The target is a polymer-forming cytoskeletal protein from Clostridia, or possibly one domain of it.

Target sequence: MNNKENFSQAVKDLLASDAEAAAQQSSPASKPVAAPTTPLHQYNIPVTKIVDEAPAGVSTIAAGTLIVGEVHSKGDLNLFGDVQGNVETKGNVTMGGKVIGNITGKDVNFTKSSVKGNISASGSVQLDEKSTVVGDITSVMMSCNGRIKGNLKIEGKAHFLNETILVGNVCAGSLVIEEGARIKGDVSTSNNSTGDMEDPFKDLQ

The starting design is a 78-residue minibinder: SISMNLILIIPYKGEVYLIGIPVESAEDLERLLRNAIRVRRNAEGYDVDLEKFSKRMDLFIEVLERLIEEDEERRRRQ

The predicted pose of the binder on its target:
């Protein structure tokens, strides 16, 4: 026999009014004879499946919403609200809000948005001039016009536009750095593959 | 004034449950924080995956504390 409260009770305790919480804490000997209770059901939100019924479509998180927990999708995500937790999808991610946690997706696009955490994209990462990332980025391609603090590992081309501010190391297959971009850290274009490159200077020995 | 929708995602028995919580005042945040601390303290008393549930409640508490601090700072500046 299980003496534990069920999960539904945990949710009720989380949403309880002060009166309900006080009754929960009282010893039987000290309980009032009759306590009026307020109608408390303005907190009493049913546990629902709001989660993406992702029929091939796009899941959108509106501004003014904060999600606490893991966000998983098989399709594209538009995140105009905020997330504290990890975001994972096989599709594209469009950011217009704030994420504290890691993002995994195909193409990841930032517009007026911010992330504190690491980004792993199987395609491209793009930042506009009003976007900020604090964390490491791994992708195939990158186009940045925003602010990054962290290390970048880009398999192919990394393009830093004129309003870029980067603090950290860059390893990319190739680089384009436009006038005005500011970068502090080490920059390498070889993706660091064990030194298979023949010494181009050996004939000058 | 504070007005937002919180969605707390809790894993339970291989499922994922979403709890939507409208927040309309600073008092709502403070009540949620008191309740979350009590629930976290009593986590062993619930039929939940203790490790996963405790981690999610710790995260929720951290978020609530941050929101309260941000609201207090905003009100001081006004």
């Amino acid at each position: 026999m299980n003496n534990k409260e069920n999960f539904s009770q945990a949710v009720k305790d989380l949403l309880a009014s002060d009166a309900e919480a006080a009754a929960q804490q009282s010893s039987p000997a000290s309980k009032p004879v009759a306590a009026p209770t307020t109608p408390l059901h303005q907190y009493n939100i049913p546990v629902t499946k709001i989660v993406d019924e992702a029929p091939a479509g796009v899941s959108t998180i509106a501004a003014g919403t904060l999600i606490v927990g893991e966000v998983h999708s098989k399709g594209d995500l538009n995140l105009f609200g905020d997330v504290q937790g990890n975001v994972e999808t096989k599709g594209n991610v469009t950011m217009g809000g704030k994420v504290i946690g890691n993002i995994t997706g195909k193409d990841v696009n930032f517009t007026k948005s911010s992330v504190k955490g690491n980004i792993s994209a199987s395609g491209s990462v793009q930042l506009d001039e009003k976007s900020t990332v604090v964390g490491d980025i791994t992708s195939v391609m990158m186009s940045c016009n925003g602010r990054i603090k962290g290390n970048l590992k880009i398999e192919g081309k990394a393009h830093f536009l004129n309003e870029t501010i980067l603090v950290g190391n860059v390893c990319a297959g190739s680089l384009v750095i436009e006038e005005g971009a500011r970068i502090k850290g080490d920059v390498s274009t070889s993706n660091n593959s064990t030194g298979d490159m023949e010494d181009p200077f050996k004939d000058l020995q | 004034s504070i007005s937002m929708n919180l969605i707390l995602i809790i894993p339970y028995k291989g499922e994922v449950y979403l709890i939507g919580i409208p927040v309309e005042s600073a008092e709502d945040l403070e009540r949620l924080l008191r309740n979350a601390i009590r629930v976290r303290r009593n986590a062993e008393g619930y039929d939940v995956d203790l490790e996963k549930f405790s981690k999610r409640m710790d995260l929720f508490i951290e978020v609530l504390e941050r929101l309260i601090e941000e609201d207090e700072e905003r009100r001081r500046r006004q």

The site combines a target helix, bearing F7, V11, L14 and L15, with a target strand running from T65 to V68. The binder's first strand pairs with that strand, while its second strand and two helices cover neighbouring surfaces. All structures and effects on binding here are computed, so they are plausible estimates and not measurements. Each step tests substitutions on the best design so far, the incumbent.

## Step 1: D28L and L59A

With D28L and L59A installed, the design is predicted to be an inferior binder. Binder position 28, in the first helix, has no stable target contact either way. L59, in the second helix, rests against target V68 and Q84, which alanine scarcely reaches. Lost packing is the likelier cause, and the starting design remains the incumbent.

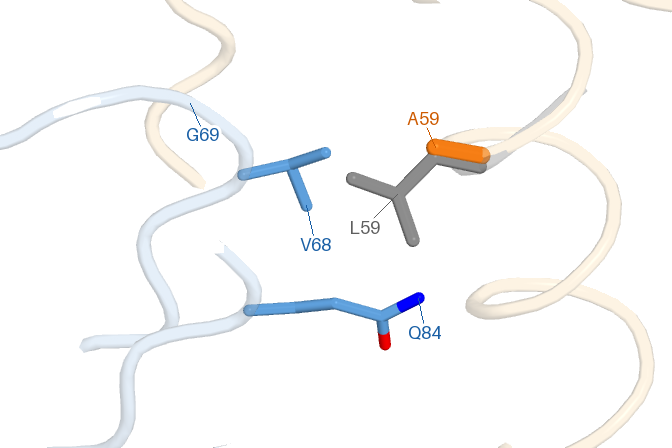
L59A near target V68, G69 and Q84, with the old side chain gray, the new one orange and target residues blue. Only one of the repeated predictions is pictured each time, with dashes for its possible hydrogen bonds; only those that persist from model to model count as bonds in the text.

## Step 2: E62Q and R66K

Per the prediction, E62Q with R66K appears neutral and is not kept. In the binder's second helix, position 62 loses a faint touch on target Q84. R66 hydrogen-bonds to Q84, whereas lysine drops that bond and lies near the like-charged target K98. The bond therefore seems dispensable.

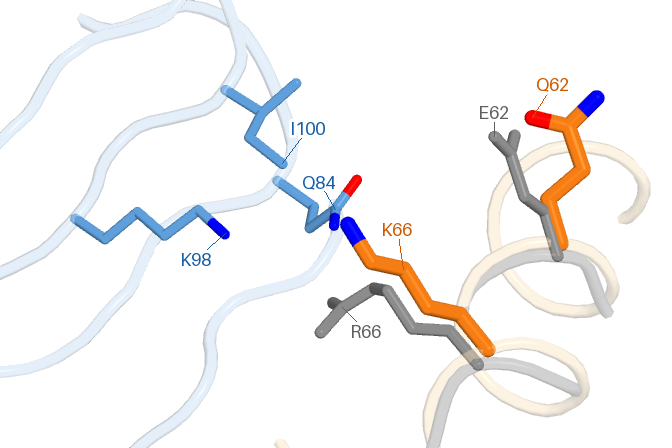
R66K and E62Q near target Q84, K98 and I100.

## Step 3: V16S and G45K

When V16S and G45K are applied, predicted binding strengthens. Binder V16, in the second strand, has no lasting target contact, but serine makes a backbone hydrogen bond with target I50. At the end of the binder's first helix, K45 keeps glycine's backbone bond to target E5. Added strand pairing may help, though neither substitution is tested alone. Both enter the incumbent.

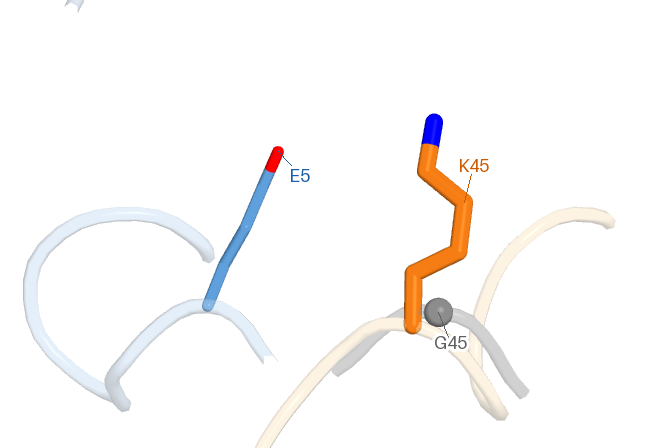
G45K beside target E5.

## Step 4: R31Q and R56Q

Consider R31Q with R56Q, which tends to leave modelled binding alone. In the binder's first helix, position 31 trades packing on target S17 for hydrogen bonds to D18 and the A16 backbone. In its second helix, position 56 trades packing on target G69 for a bond to the V68 backbone. These exchanges may roughly cancel, and the incumbent stands.

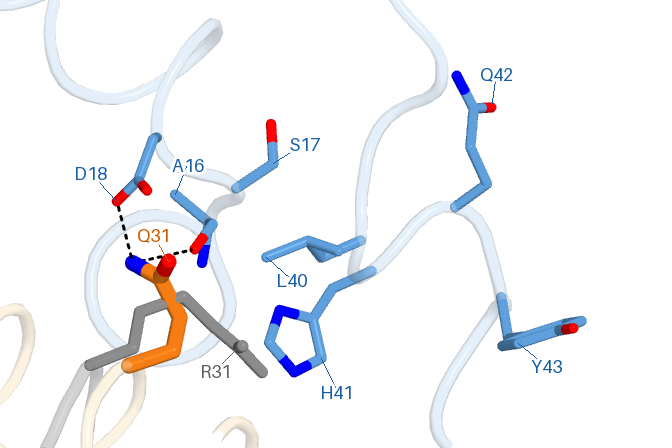
R31Q among target A16, S17, D18 and Y43.

## Step 5: L8M and Y12A

In the computational screen, L8M with Y12A is predicted to weaken binding greatly and is discarded. Both lie in the binder's first strand. L8 packs against target V68, while the more flexible methionine meets target L14 instead. Alanine at 12 still touches target F7, but without an aromatic ring. Either change could loosen the hydrophobic fit.

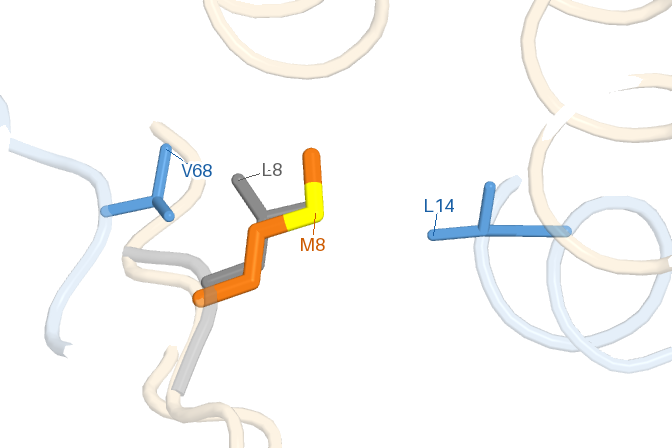
L8M with target L14 and V68.

## Step 6: I19F and V48E

I19F with V48E: a worse binder by prediction, so the incumbent stays. Binder I19, in the second strand, contacts target V11 and L15, but phenylalanine keeps only V11. Loop residue 48 loses its light touch on target F7. Nearby, binder K45 and Y46 let go of target E5, while binder Y12 gains bonds to the target's N-terminal backbone. The bulkier ring or the new charge may be displacing this end of the target.

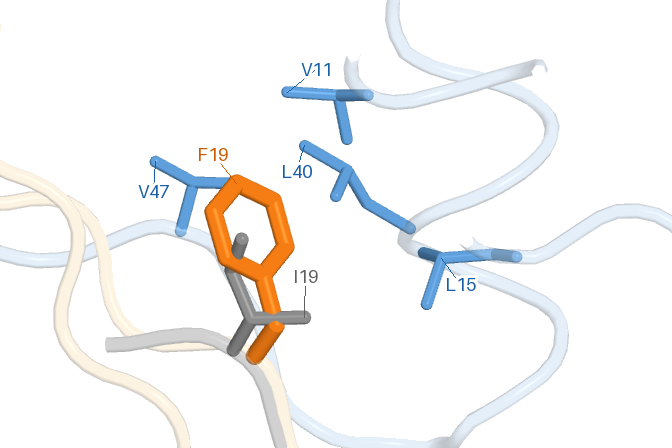
I19F near target V11, L15, L40 and V47.

## Step 7: I7A and R38E

With I7A and R38E installed, the design is expected to be an equivalent binder and is not adopted. Alanine in the binder's first strand loses packing on target T65 but retains I67 and the backbone bonds to L66 and V68, which may matter more. In the first helix, glutamate loses R38's bond to the target D13 backbone and its packing on A21. Binder K45 gains a salt bridge to D13, perhaps compensating.

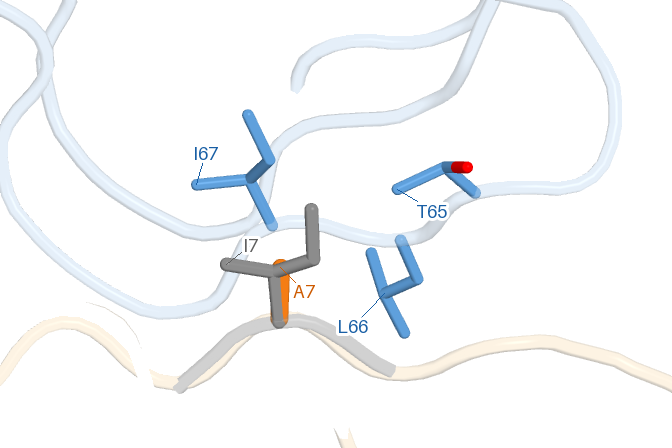
I7A against target T65, L66 and I67.

## Step 8: E44G and L50E

Per the model, E44G with L50E appears to boost binding, and both join the incumbent. Binder position 44, late in the first helix, only grazes target K4 before and after. Position 50, in the second helix, never holds a target contact. The contacts do not explain the gain, which might arise within the binder itself.

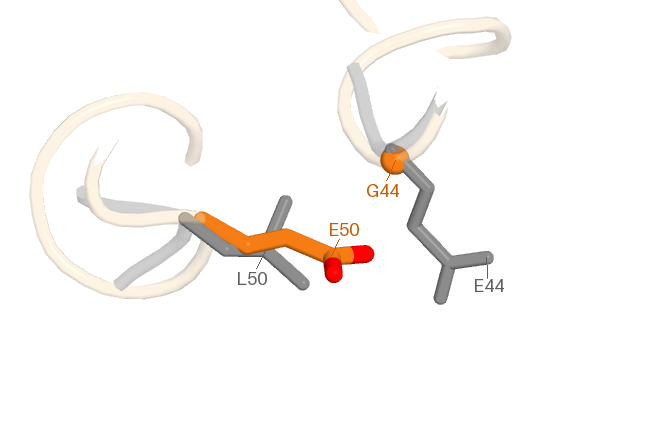
E44G and L50E, with no target residue near enough to draw.

## Step 9: S16F and R34N

When S16F and R34N are applied, binding is expected to weaken, and the pair is dropped. The backbone bond at binder position 16 moves from target I50 to V47, suggesting altered strand pairing. In the binder's first helix, the short, neutral asparagine cannot replace R34's salt bridge to target D18. Either change could be responsible.

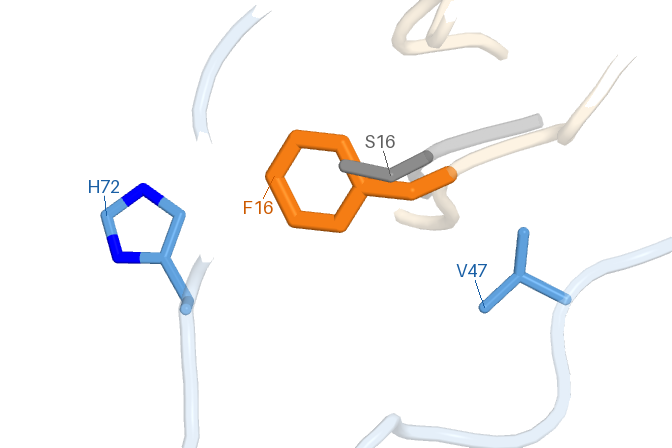
S16F near target V47 and H72.

## Step 10: Y17E and R38L

Consider Y17E with R38L, which leaves predicted binding about where it is. Glutamate in the binder's second strand packs on target F7, as tyrosine does. Leucine at 38 cannot hydrogen-bond to the target D13 backbone and merely brushes Q25. As in step 7, binder R38 seems replaceable. The incumbent is unchanged.

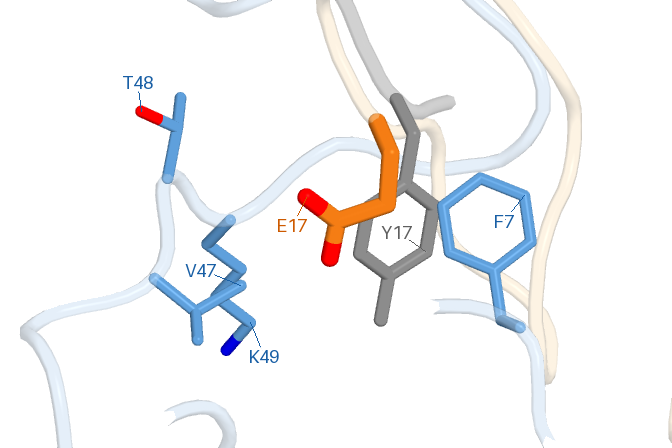
Y17E with target F7, V47, T48 and K49.

## Step 11: I9E and N35Q

In the screen, I9E with N35Q is predicted to leave binding essentially unchanged and is set aside. Binder position 9 keeps its backbone bond to target V68, but shifts its packing from I67 to G69 and E70, also bonding to the E70 backbone. In the binder's first helix, the longer Q35 keeps a bond to the target A16 backbone and swaps the one to L14 for one to D18. Both positions seem able to find alternative partners.

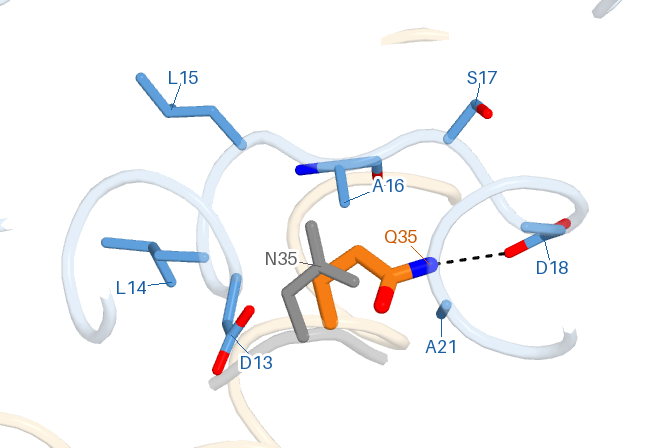
N35Q among target L14, A16 and D18.

## Step 12: G20W and V63M

G20W with V63M: a far worse binder by prediction, and not retained. Binder G20, in the second strand, makes a backbone bond with target P46, which tryptophan hardly touches. In the second helix, methionine at 63 keeps target V68 but exchanges Q84 for L66. Binder F53 and L59 also lose their packing on target A10 and V68, respectively. Extra bulk at either position may unseat that helix.

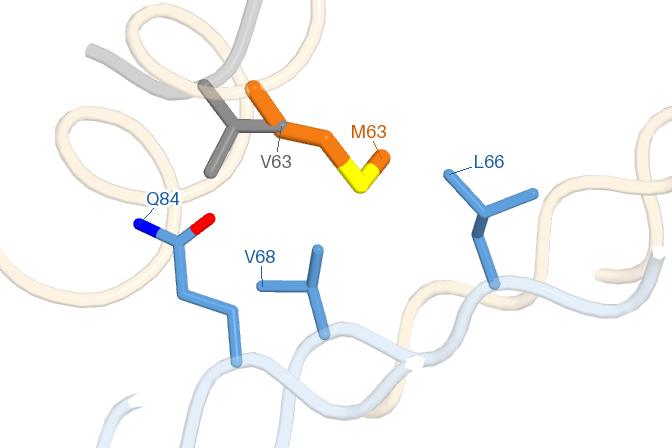
V63M near target L66, V68 and Q84.

## Step 13: I9H and L67Y

With I9H and L67Y installed, the design is predicted to be a markedly inferior binder, and the incumbent holds. Binder H9 leaves target I67 for G69 and E70, just as glutamate does in step 11 without an overall penalty. Suspicion thus falls on Y67 in the binder's second helix, although it keeps leucine's packing on target L66 and adds a hydrogen bond to D82. One of the rings may fit poorly, but the contacts do not settle this.

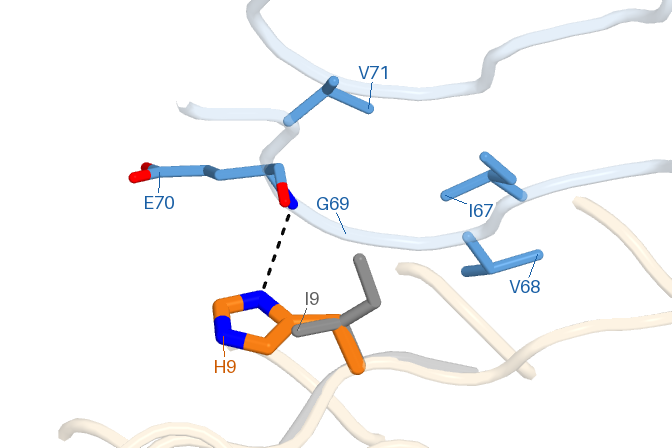
I9H beside target I67, V68, G69 and E70.

## Step 14: L18P and R56E

Per the calculation, L18P with R56E appears neutral and is not carried forward. Binder L18, in the second strand, pairs with the target T48 backbone and packs on I50. Proline, which lacks an amide hydrogen, loses the bond and only skims I50. Glutamate at binder position 56 loosens the contact with target G69. Neither interaction looks essential.

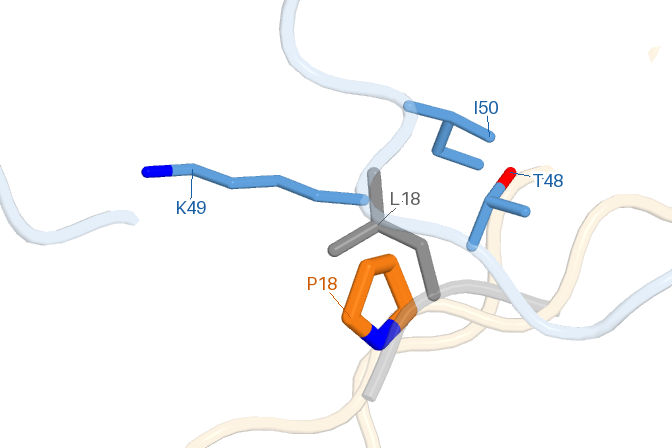
L18P near target T48, K49 and I50.

## Step 15: L18P and G20D

When L18P and G20D are applied, modelled binding strengthens, and this design becomes the incumbent. Binder P18 now packs on target V51, while D20 gives up glycine's backbone bond to target P46 and has no stable partner. Binder R31 gains bonds to the backbone of target L15 and A16. Since proline brings no net gain in step 14, the benefit may come from D20 or the combination, perhaps by letting the target settle differently.

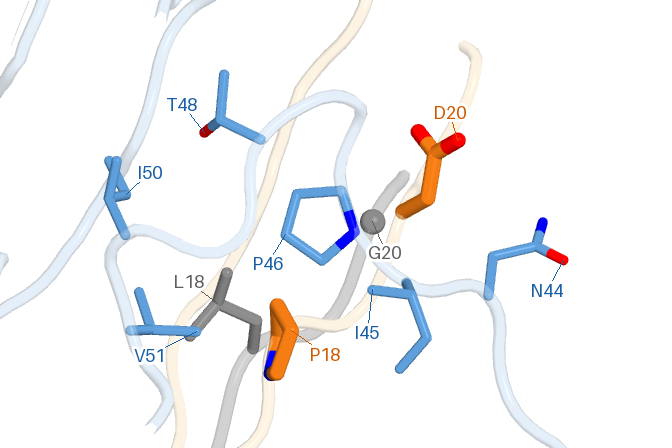
L18P and G20D near target P46, T48, I50 and V51.

## Step 16: P18Y and V39R

Consider P18Y with V39R, which tends to worsen predicted binding and is rejected. Binder Y18 leaves target V51, restoring the backbone bond to T48 and packing on T48 and I50. In the binder's first helix, R39 keeps valine's contacts with target D13 and L14 and adds a bond to the D13 backbone. The added bonds evidently do not pay. Losing V51, or placing a charge beside the nonpolar L14, may cost more.

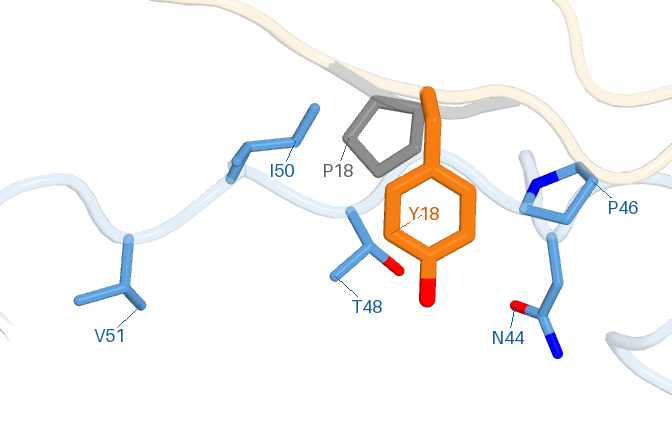
P18Y with target T48, I50 and V51.

## Step 17: Y12N and D20N

In the screen, Y12N with D20N is predicted to leave binding about the same, so the incumbent remains. Binder N12 still packs on target F7, and N20, like aspartate, has no stable target contact. Neither the ring at 12 nor the charge at 20 seems necessary. This makes L8M the stronger suspect in step 5, although alanine may simply be too small at 12.

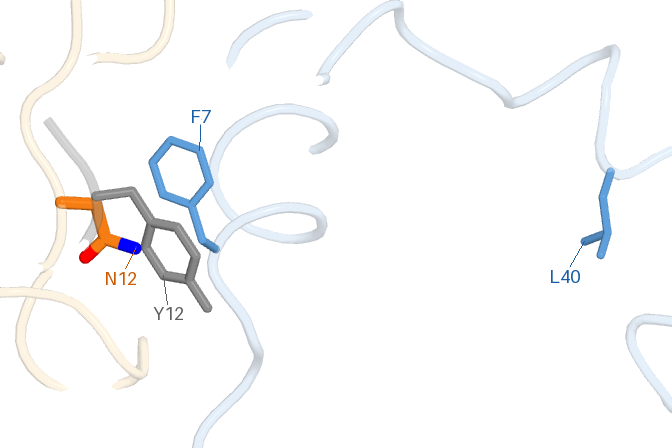
Y12N near target F7 and L40.

## The resulting design

The best design is that of step 15, carrying V16S, L18P, G20D, E44G, G45K and L50E. It is predicted to bind far better than the start, with a confidently modelled interface.

Final sequence: SISMNLILIIPYKGESYPIDIPVESAEDLERLLRNAIRVRRNAGKYDVDEEKFSKRMDLFIEVLERLIEEDEERRRRQ

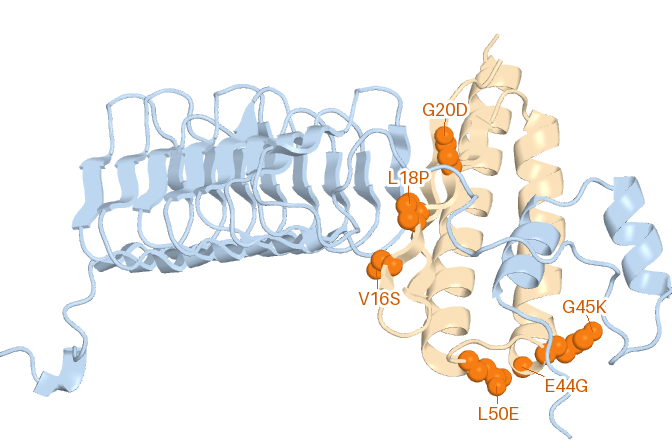
The final complex, with the target pale blue, the binder pale orange and side chains that differ from the start as orange spheres.

## What this target wants

The predictions favor a binder whose positions 5, 7 and 9 pair through the backbone with target G64 to V68, with some latitude in side chains at 7 and 9. Around this pairing they favor aliphatic residues: binder L8, L59 and V63 on target V68, L67 on target L66, and I19 and V39 against the target helix. Binder F53 and F60 add aromatic packing throughout the retained designs, though neither is varied. At the polar rim, binder R34 appears worth keeping for its salt bridge to target D18, while R38, R56 and R66 look replaceable.

The modelled gains come with serine at binder position 16, proline at 18, a small polar residue at 20, glycine at 44, lysine at 45 and glutamate at 50. Because every substitution has a partner, individual credit is uncertain. With that caveat, the predictions argue against large aromatics at binder positions 16, 18, 19, 20 and 67, methionine at 8 or 63, arginine at 39 and alanine at 59. They also caution against pursuing extra hydrogen bonds at the expense of a snug nonpolar fit.